The target is a DUF1801 domain-containing protein from Bacteroidota: MNAQVTDYINNAPDAQRALLQELRELIRQALPAVQEQFKWGRPVFSAGPDVAYLKTAKAYVTLGFFDAARLHEDLHLLDGTGQSMRHIKLRRPADIDRARLTQWLQVLAA

The starting design is a helical minibinder of 87 residues: DEMEEFFKAMDIMAEVVGDKEEFEEYVERNLEYAFKLFKFFLKKRKKLGKKSLVGLTFAEFLEEEGDIVPEKDKEVAEELKKLWERR

Computed backbone of the complex, before any changes:
Amino acid sequence: MNAQVTDYINNAPDAQRALLQELRELIRQALPAVQEQFKWGRPVFSAGPDVAYLKTAKAYVTLGFFDAARLHEDLHLLDGTGQSMRHIKLRRPADIDRARLTQWLQVLAA
Amino acid sequence: DEMEEFFKAMDIMAEVVGDKEEFEEYVERNLEYAFKLFKFFLKKRKKLGKKSLVGLTFAEFLEEEGDIVPEKDKEVAEELKKLWERR
């Protein structure tokens, strides 16, 4: 656990904080060996290369990926205009598709 | 590294623009292309080495030298410049 990541989450507004906490736990469960870093003003999760990041926004939380092209046909489910750097926006707990996100994280970390 | 410099530049710009959330949302949506444009800026700053680019920030580059940006990257450069100018 990274203290700067914990501080980032604890300083988030209540709604976003709950989402960030759930996503942090999901990432750690999907990738038990993941390294939590705080860089670029945000939590970054690395498994050797950087895999994912979290970013607080006004009305949502961003879960972003650095090498999203590896998700192949699922790439179209992601927001963003790039082929490698893409993200999803999470506004409420129901937006967190744990099975799908676990699969994506495991593919990206392999 | 270049990504560290990129995010530092974006953070600096976000703190002074009129609508920080609009700026950050645009950057996040277009992250790959904004980073590519930033790398172009770094390359031009290094290659030209001339007084006009020495010490130039990315924001100043967008305002003053935006017309040297390749056509395919001009949309992102213009939108970042517009967001910056509303500071």

The target's site spans strands and loops. The strands supply R42, Y53, K55, T62, H87 and K89, and the loops supply W40, K58, Y60 and the stretch from D79 to M85. At the start, M3, E4 and F7 on the binder's first helix gather around target W40. On its second helix, E25 and E28 pair with target K89 and R42, while residues 29 to 33 lie along the target loop from T81 to M85.

All structures and outcomes here come from computational prediction and assessment of the interface, not from measurement.

## Candidate 1: F7R

What happens when F7R puts a positive charge in place of an aromatic ring on the binder's first helix?

Result: The candidate scores far below the starting design. F7 rests against target W40 and R42, whereas the variant cannot be placed reliably. Arginine probably sacrifices the ring's packing and brings like charges together.

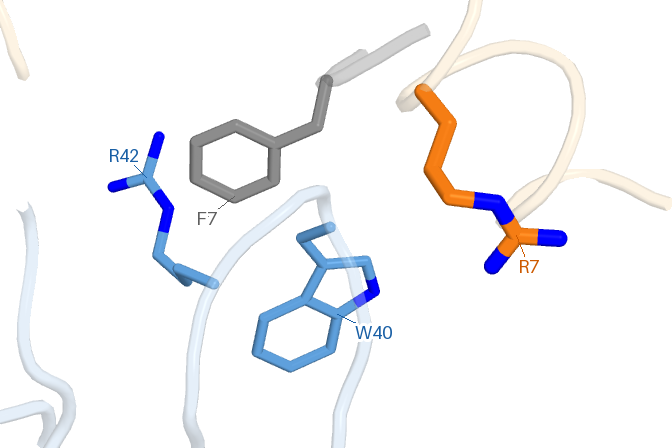
F7R is overlaid on the earlier pose, with the old side chain gray, the new one orange and target W40 and R42 blue. Dashes in these pictures mark polar contacts in a single prediction; a bond that most other predictions lack is treated as absent in the text.

## Candidate 2: F7E

How does a negative charge, F7E, fare in the same place?

Result: Predicted binding is far weaker than for the starting design. Glutamate could in principle pair with target R42, yet no dependable pose emerges. Since both charges fail, the likely common cause is losing the broad nonpolar face that meets target W40.

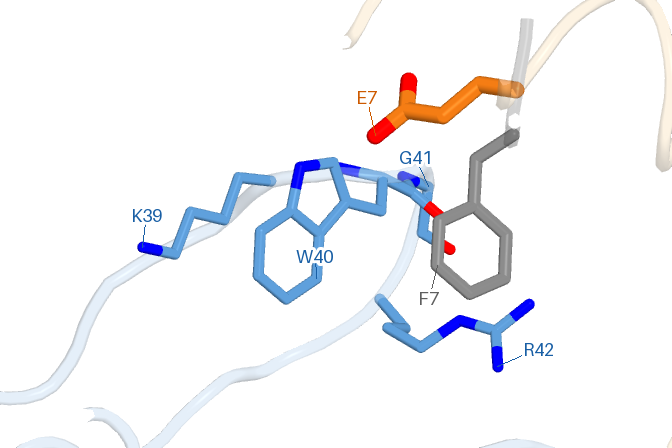
F7E is overlaid on the earlier pose beside target K39, W40, G41 and R42.

## Candidate 3: M3P

What does M3P do near the beginning of the first helix?

Result: It is expected to hurt greatly. Binder M3 nestles against target W40 and M85, and with proline the binder's placement becomes uncertain. Proline lacks both methionine's reach and a backbone amide hydrogen, so lost packing or a changed helix start could be responsible.

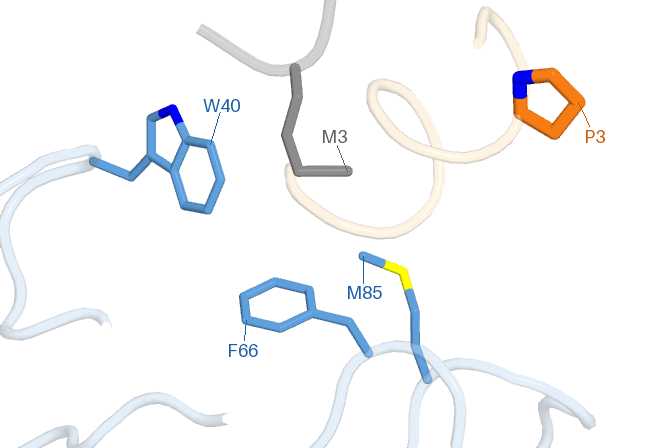
M3P is superimposed on the earlier pose near target W40, F66 and M85.

## Candidate 4: M3F, F7I and E28S

Suppose M3F and F7I reshape two nonpolar side chains while E28S removes a charge from the second helix. What follows?

Result: The candidate underperforms badly in silico. The starting residues pack against target W40, R42 and M85, with binder E28 forming a salt bridge to R42 and a hydrogen bond to Y53. The variant gives no trustworthy pose for comparison, and the blame cannot be assigned to any one substitution.

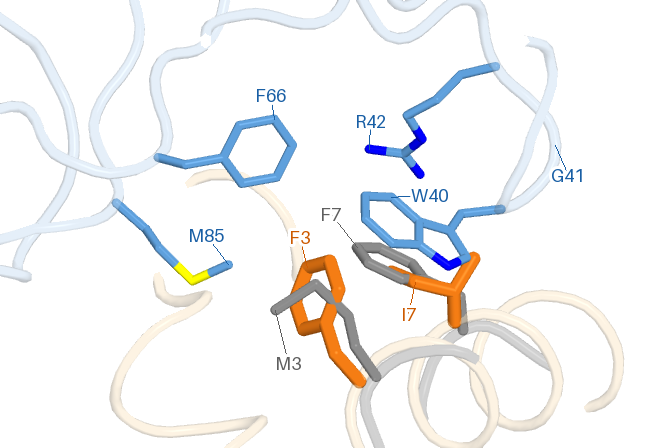
M3F and F7I are superimposed on the earlier pose among target W40, G41, R42, F66 and M85.

## Candidate 5: E60K

Does reversing a charge on the fourth helix, with E60K, matter?

Result: The candidate is predicted to bind more tightly and replaces the starting design as the current lead. Neither side chain keeps contact with the target, although binder E32 gains packing against target S84. Any benefit is presumably indirect, perhaps through the balance of charge within the binder.

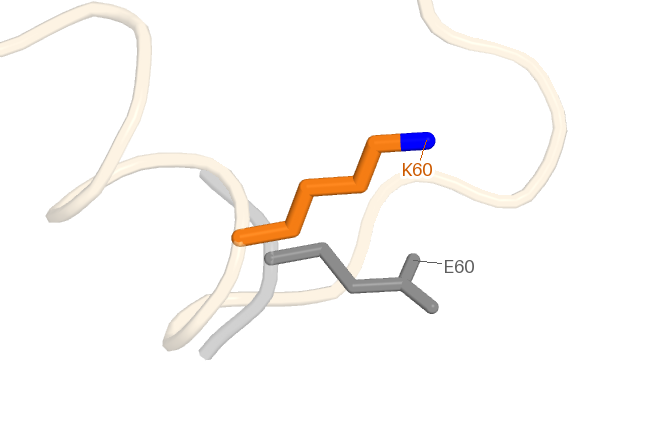
E60K is shown with no target residue close enough to draw.

## Candidate 6: V54S

What about V54S, which trades a branched nonpolar side chain on the third helix for a small polar one?

Result: It scores above the current lead and is carried forward with E60K. Neither valine nor serine engages the target consistently, so the contacts do not explain the gain.

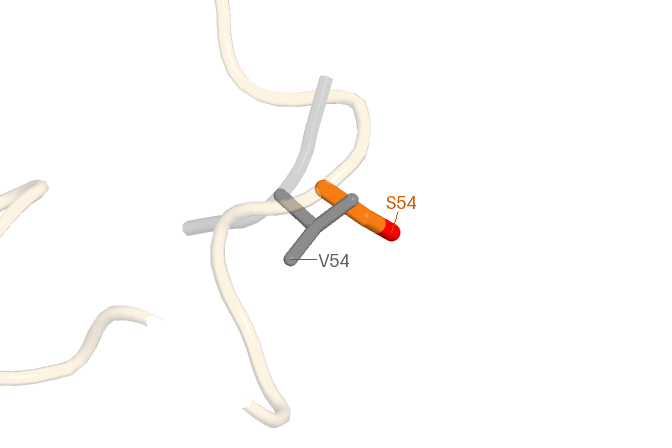
V54S appears with no target residue in drawing range.

## Candidate 7: K72E

How does K72E, a charge reversal on the fifth helix, compare?

Result: Predicted binding is essentially unchanged, and the current lead stays. Binder position 72 has no lasting target partner with either charge, which may explain its tolerance.

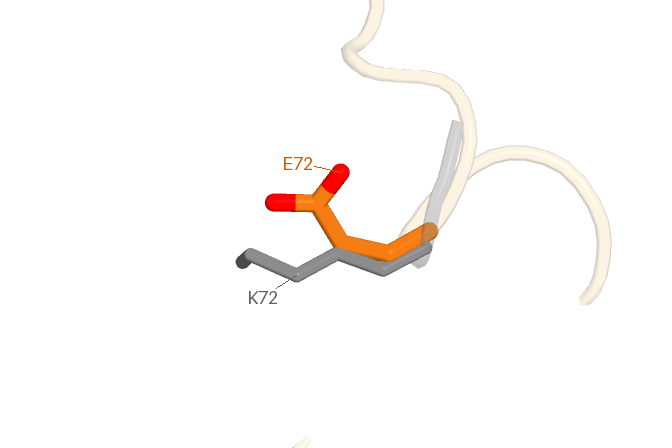
K72E is shown without target residues, none being near enough.

## Candidate 8: F7E

With E60K and V54S in place, what does F7E do?

Result: The candidate is predicted to bind more weakly than the current lead. Where F7 packs against target W40 and R42, E7 still touches W40 and forms a salt bridge with R42. Binder E28, which in the current lead touches and hydrogen-bonds to target T62, leaves it to pair with R42 too, and binder N30 gains packing on target T81.

The penalty is smaller in this background, but the new salt bridges apparently cannot repay the loss of the ring and the T62 contacts. Charged groups give up favorable interactions with water when they pair, so their net benefit can be small.

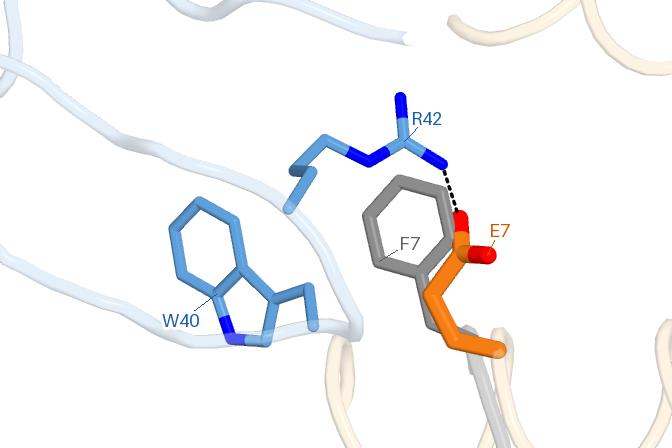
F7E is shown beside target W40 and R42.

## Candidate 9: R29Q

What changes when R29Q puts a neutral amide on the second helix?

Result: The candidate scores level with the current lead and is not adopted. Binder R29 forms a salt bridge with target D79 and backbone hydrogen bonds with target T81. Glutamine retains only the backbone-to-backbone bond, suggesting that the salt bridge is dispensable.

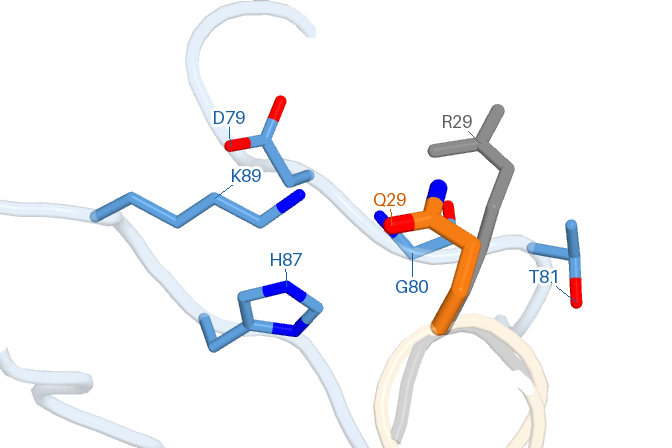
R29Q is shown with target D79, G80, T81, H87 and K89.

## Candidate 10: L56F

What is the effect of L56F, which places an aromatic ring in a binder loop?

Result: It performs about the same in silico, so the current lead stands. Neither leucine nor phenylalanine makes sustained contact with the target, so the larger side chain adds no evident interface packing.

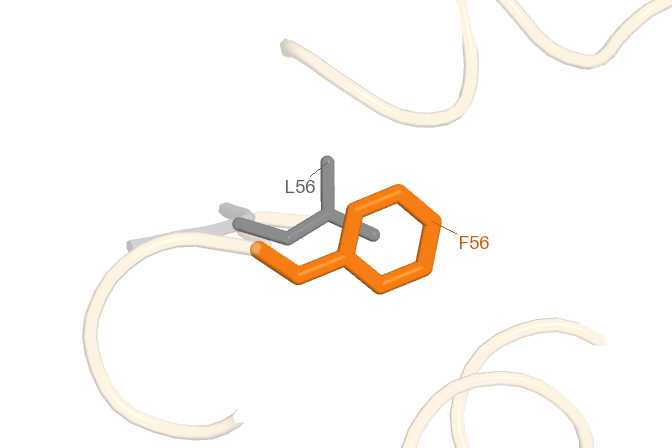
L56F appears with no target residue close enough to include.

## Candidate 11: L31M

How does the more flexible side chain of L31M suit the second helix?

Result: It is expected neither to help nor to hurt, and leucine stays. Binder L31 lies against target Y53 and M85, while methionine keeps only M85. That shared nonpolar contact may be enough here.

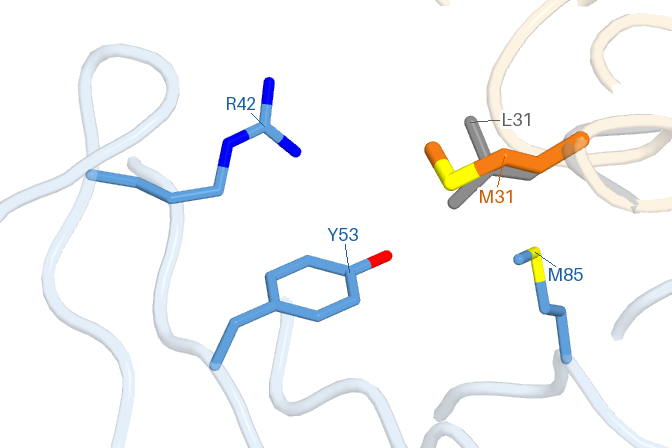
L31M is shown near target R42, Y53 and M85.

## Candidate 12: E4M

What if E4M offers target W40 a nonpolar neighbor on the first helix?

Result: The candidate underperforms the current lead in silico. Both side chains touch W40, so methionine gains no new partner. Meanwhile binder E28 gives up its packing and hydrogen bond with target T62 for a salt bridge to R42 and a hydrogen bond to Y53. A similar shift accompanies candidate 8, hinting that T62 matters without proving it.

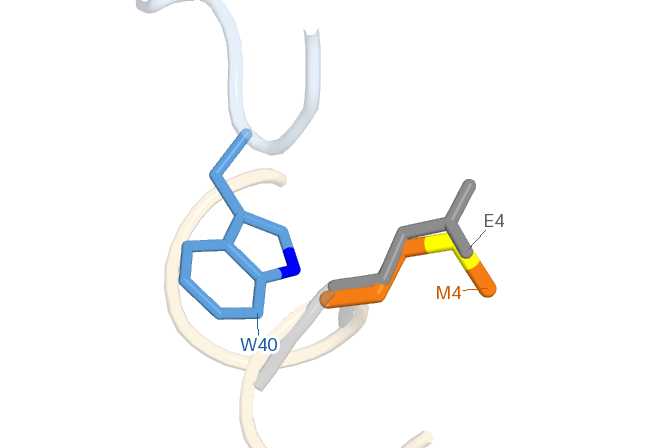
E4M is shown next to target W40.

## Candidate 13: R29Q, L56F and D73Y

What happens when R29Q and L56F are combined with D73Y on the fifth helix?

Result: Predicted binding is stronger, and all three substitutions enter the current lead. Binder Q29 again loses the salt bridge to target D79 and keeps the backbone-to-backbone bond with T81. Binder positions 56 and 73 have no persistent target contact before or after, leaving the gain unexplained. R29Q and L56F are each neutral alone, but D73Y is untested alone, so its effect cannot be separated from that of the combination.

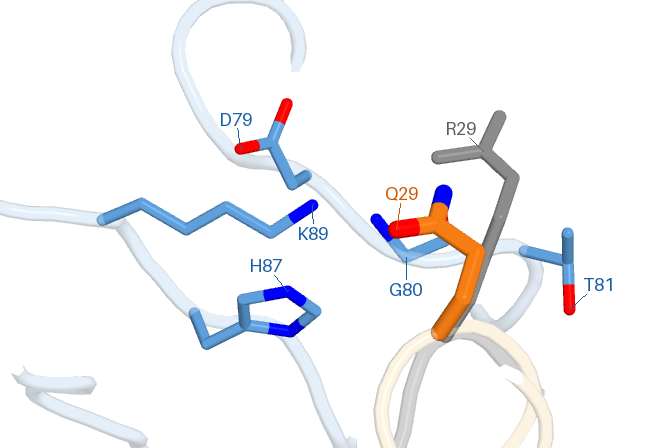
R29Q is shown among target D79, G80, T81, H87 and K89.

## Candidate 14: E2D

Does shortening an acidic side chain on the first helix, with E2D, make a difference?

Result: The candidate scores on a par with the current lead, which is retained. The charge is conserved, and neither residue holds a contact with the target.

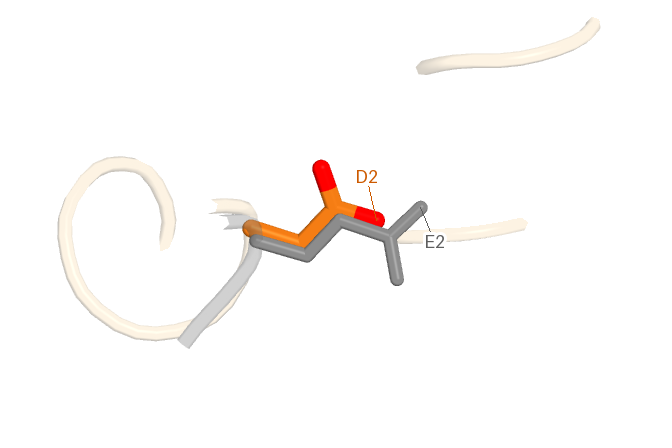
E2D is shown with no target residue near enough to appear.

## Candidate 15: Q29E

How does the target respond to a negative charge from Q29E on the second helix?

Result: Predicted binding stays about the same, and glutamine remains. Glutamate preserves the backbone bond to target T81 and adds a hydrogen bond to H87 and a salt bridge to K89. It also sits near the negative target D79, and binder E28 loses its packing on target T62. These gains and costs plausibly cancel.

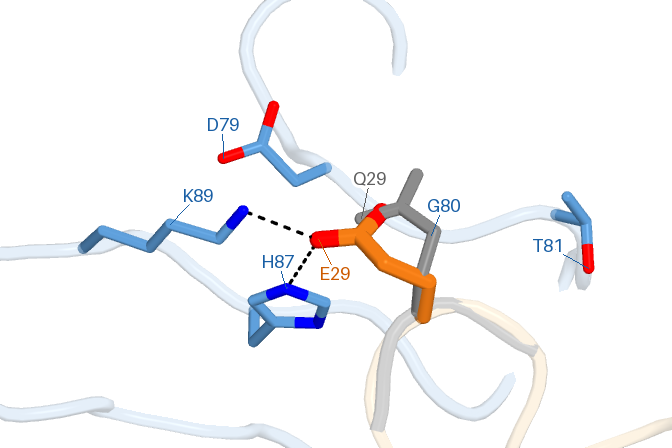
Q29E is shown with target D79, G80, T81, H87 and K89.

## Candidate 16: E28N, E32H and Y33N

What comes of changing the second helix with E28N, E32H and Y33N together?

Result: The candidate scores far below the current lead. Binder N28 hydrogen-bonds to target R42 in place of the contacts with T62. Binder E32 hydrogen-bonds to the backbone of target Q83, S84 and M85, whereas histidine bonds only to S84, though it still packs against G82 and M85. Binder N33 exchanges tyrosine's packing on target T81 and G82 for a hydrogen bond to T81.

A carboxylate can accept hydrogen bonds from several backbone amides at once, which histidine cannot readily imitate. That loss is a plausible cause, but any of the three substitutions may contribute.

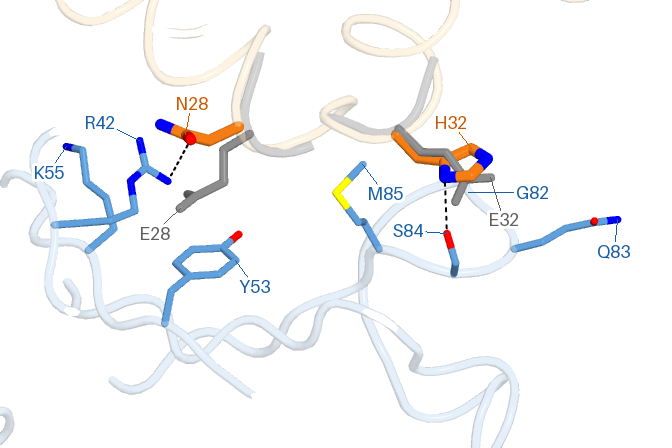
E32H and E28N are shown with target R42, Y53, K55 and G82 through M85.

## What this target wants

The best design is candidate 13, which carries R29Q, V54S, L56F, E60K and D73Y and is predicted to bind far more tightly than the start, with a confidently modelled interface: DEMEEFFKAMDIMAEVVGDKEEFEEYVEQNLEYAFKLFKFFLKKRKKLGKKSLSGFTFAKFLEEEGDIVPEKYKEVAEELKKLWERR

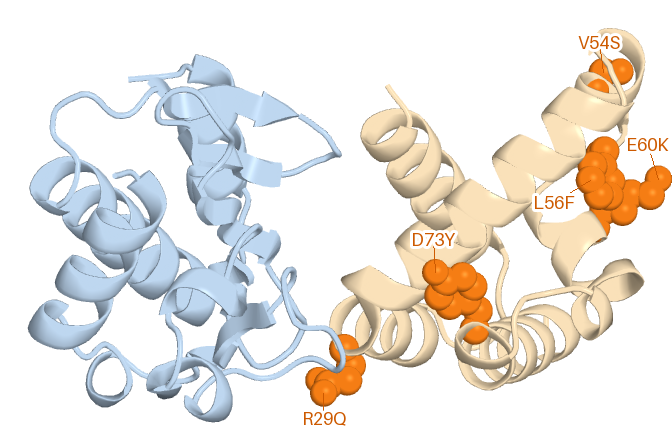
The final complex shows the target in pale blue and the binder in pale orange, with side chains that differ from the start as orange spheres.

On the binder's first helix, the predictions favor an aromatic F7 against target W40 and R42, with M3 and E4 also meeting W40. They disfavor either charge at position 7, proline at 3 and methionine at 4.

On the second helix, they favor keeping E28 at target T62, the E32 carboxylate against the backbone of target Q83 to M85, and the Y33 ring over target T81 and G82, although these three are tested only as a group in the final background. Binder position 31 accepts leucine or methionine against target M85. Position 29 tolerates positive, neutral or negative side chains, probably because its constant link to target T81 runs through the backbone.

Extra salt bridges bring no predicted gain in these candidates, and every improvement includes a substitution away from the interface. The predictions therefore favor preserving the packing around target W40 and the hydrogen bonds along the T81 to M85 loop while varying the rest of the binder.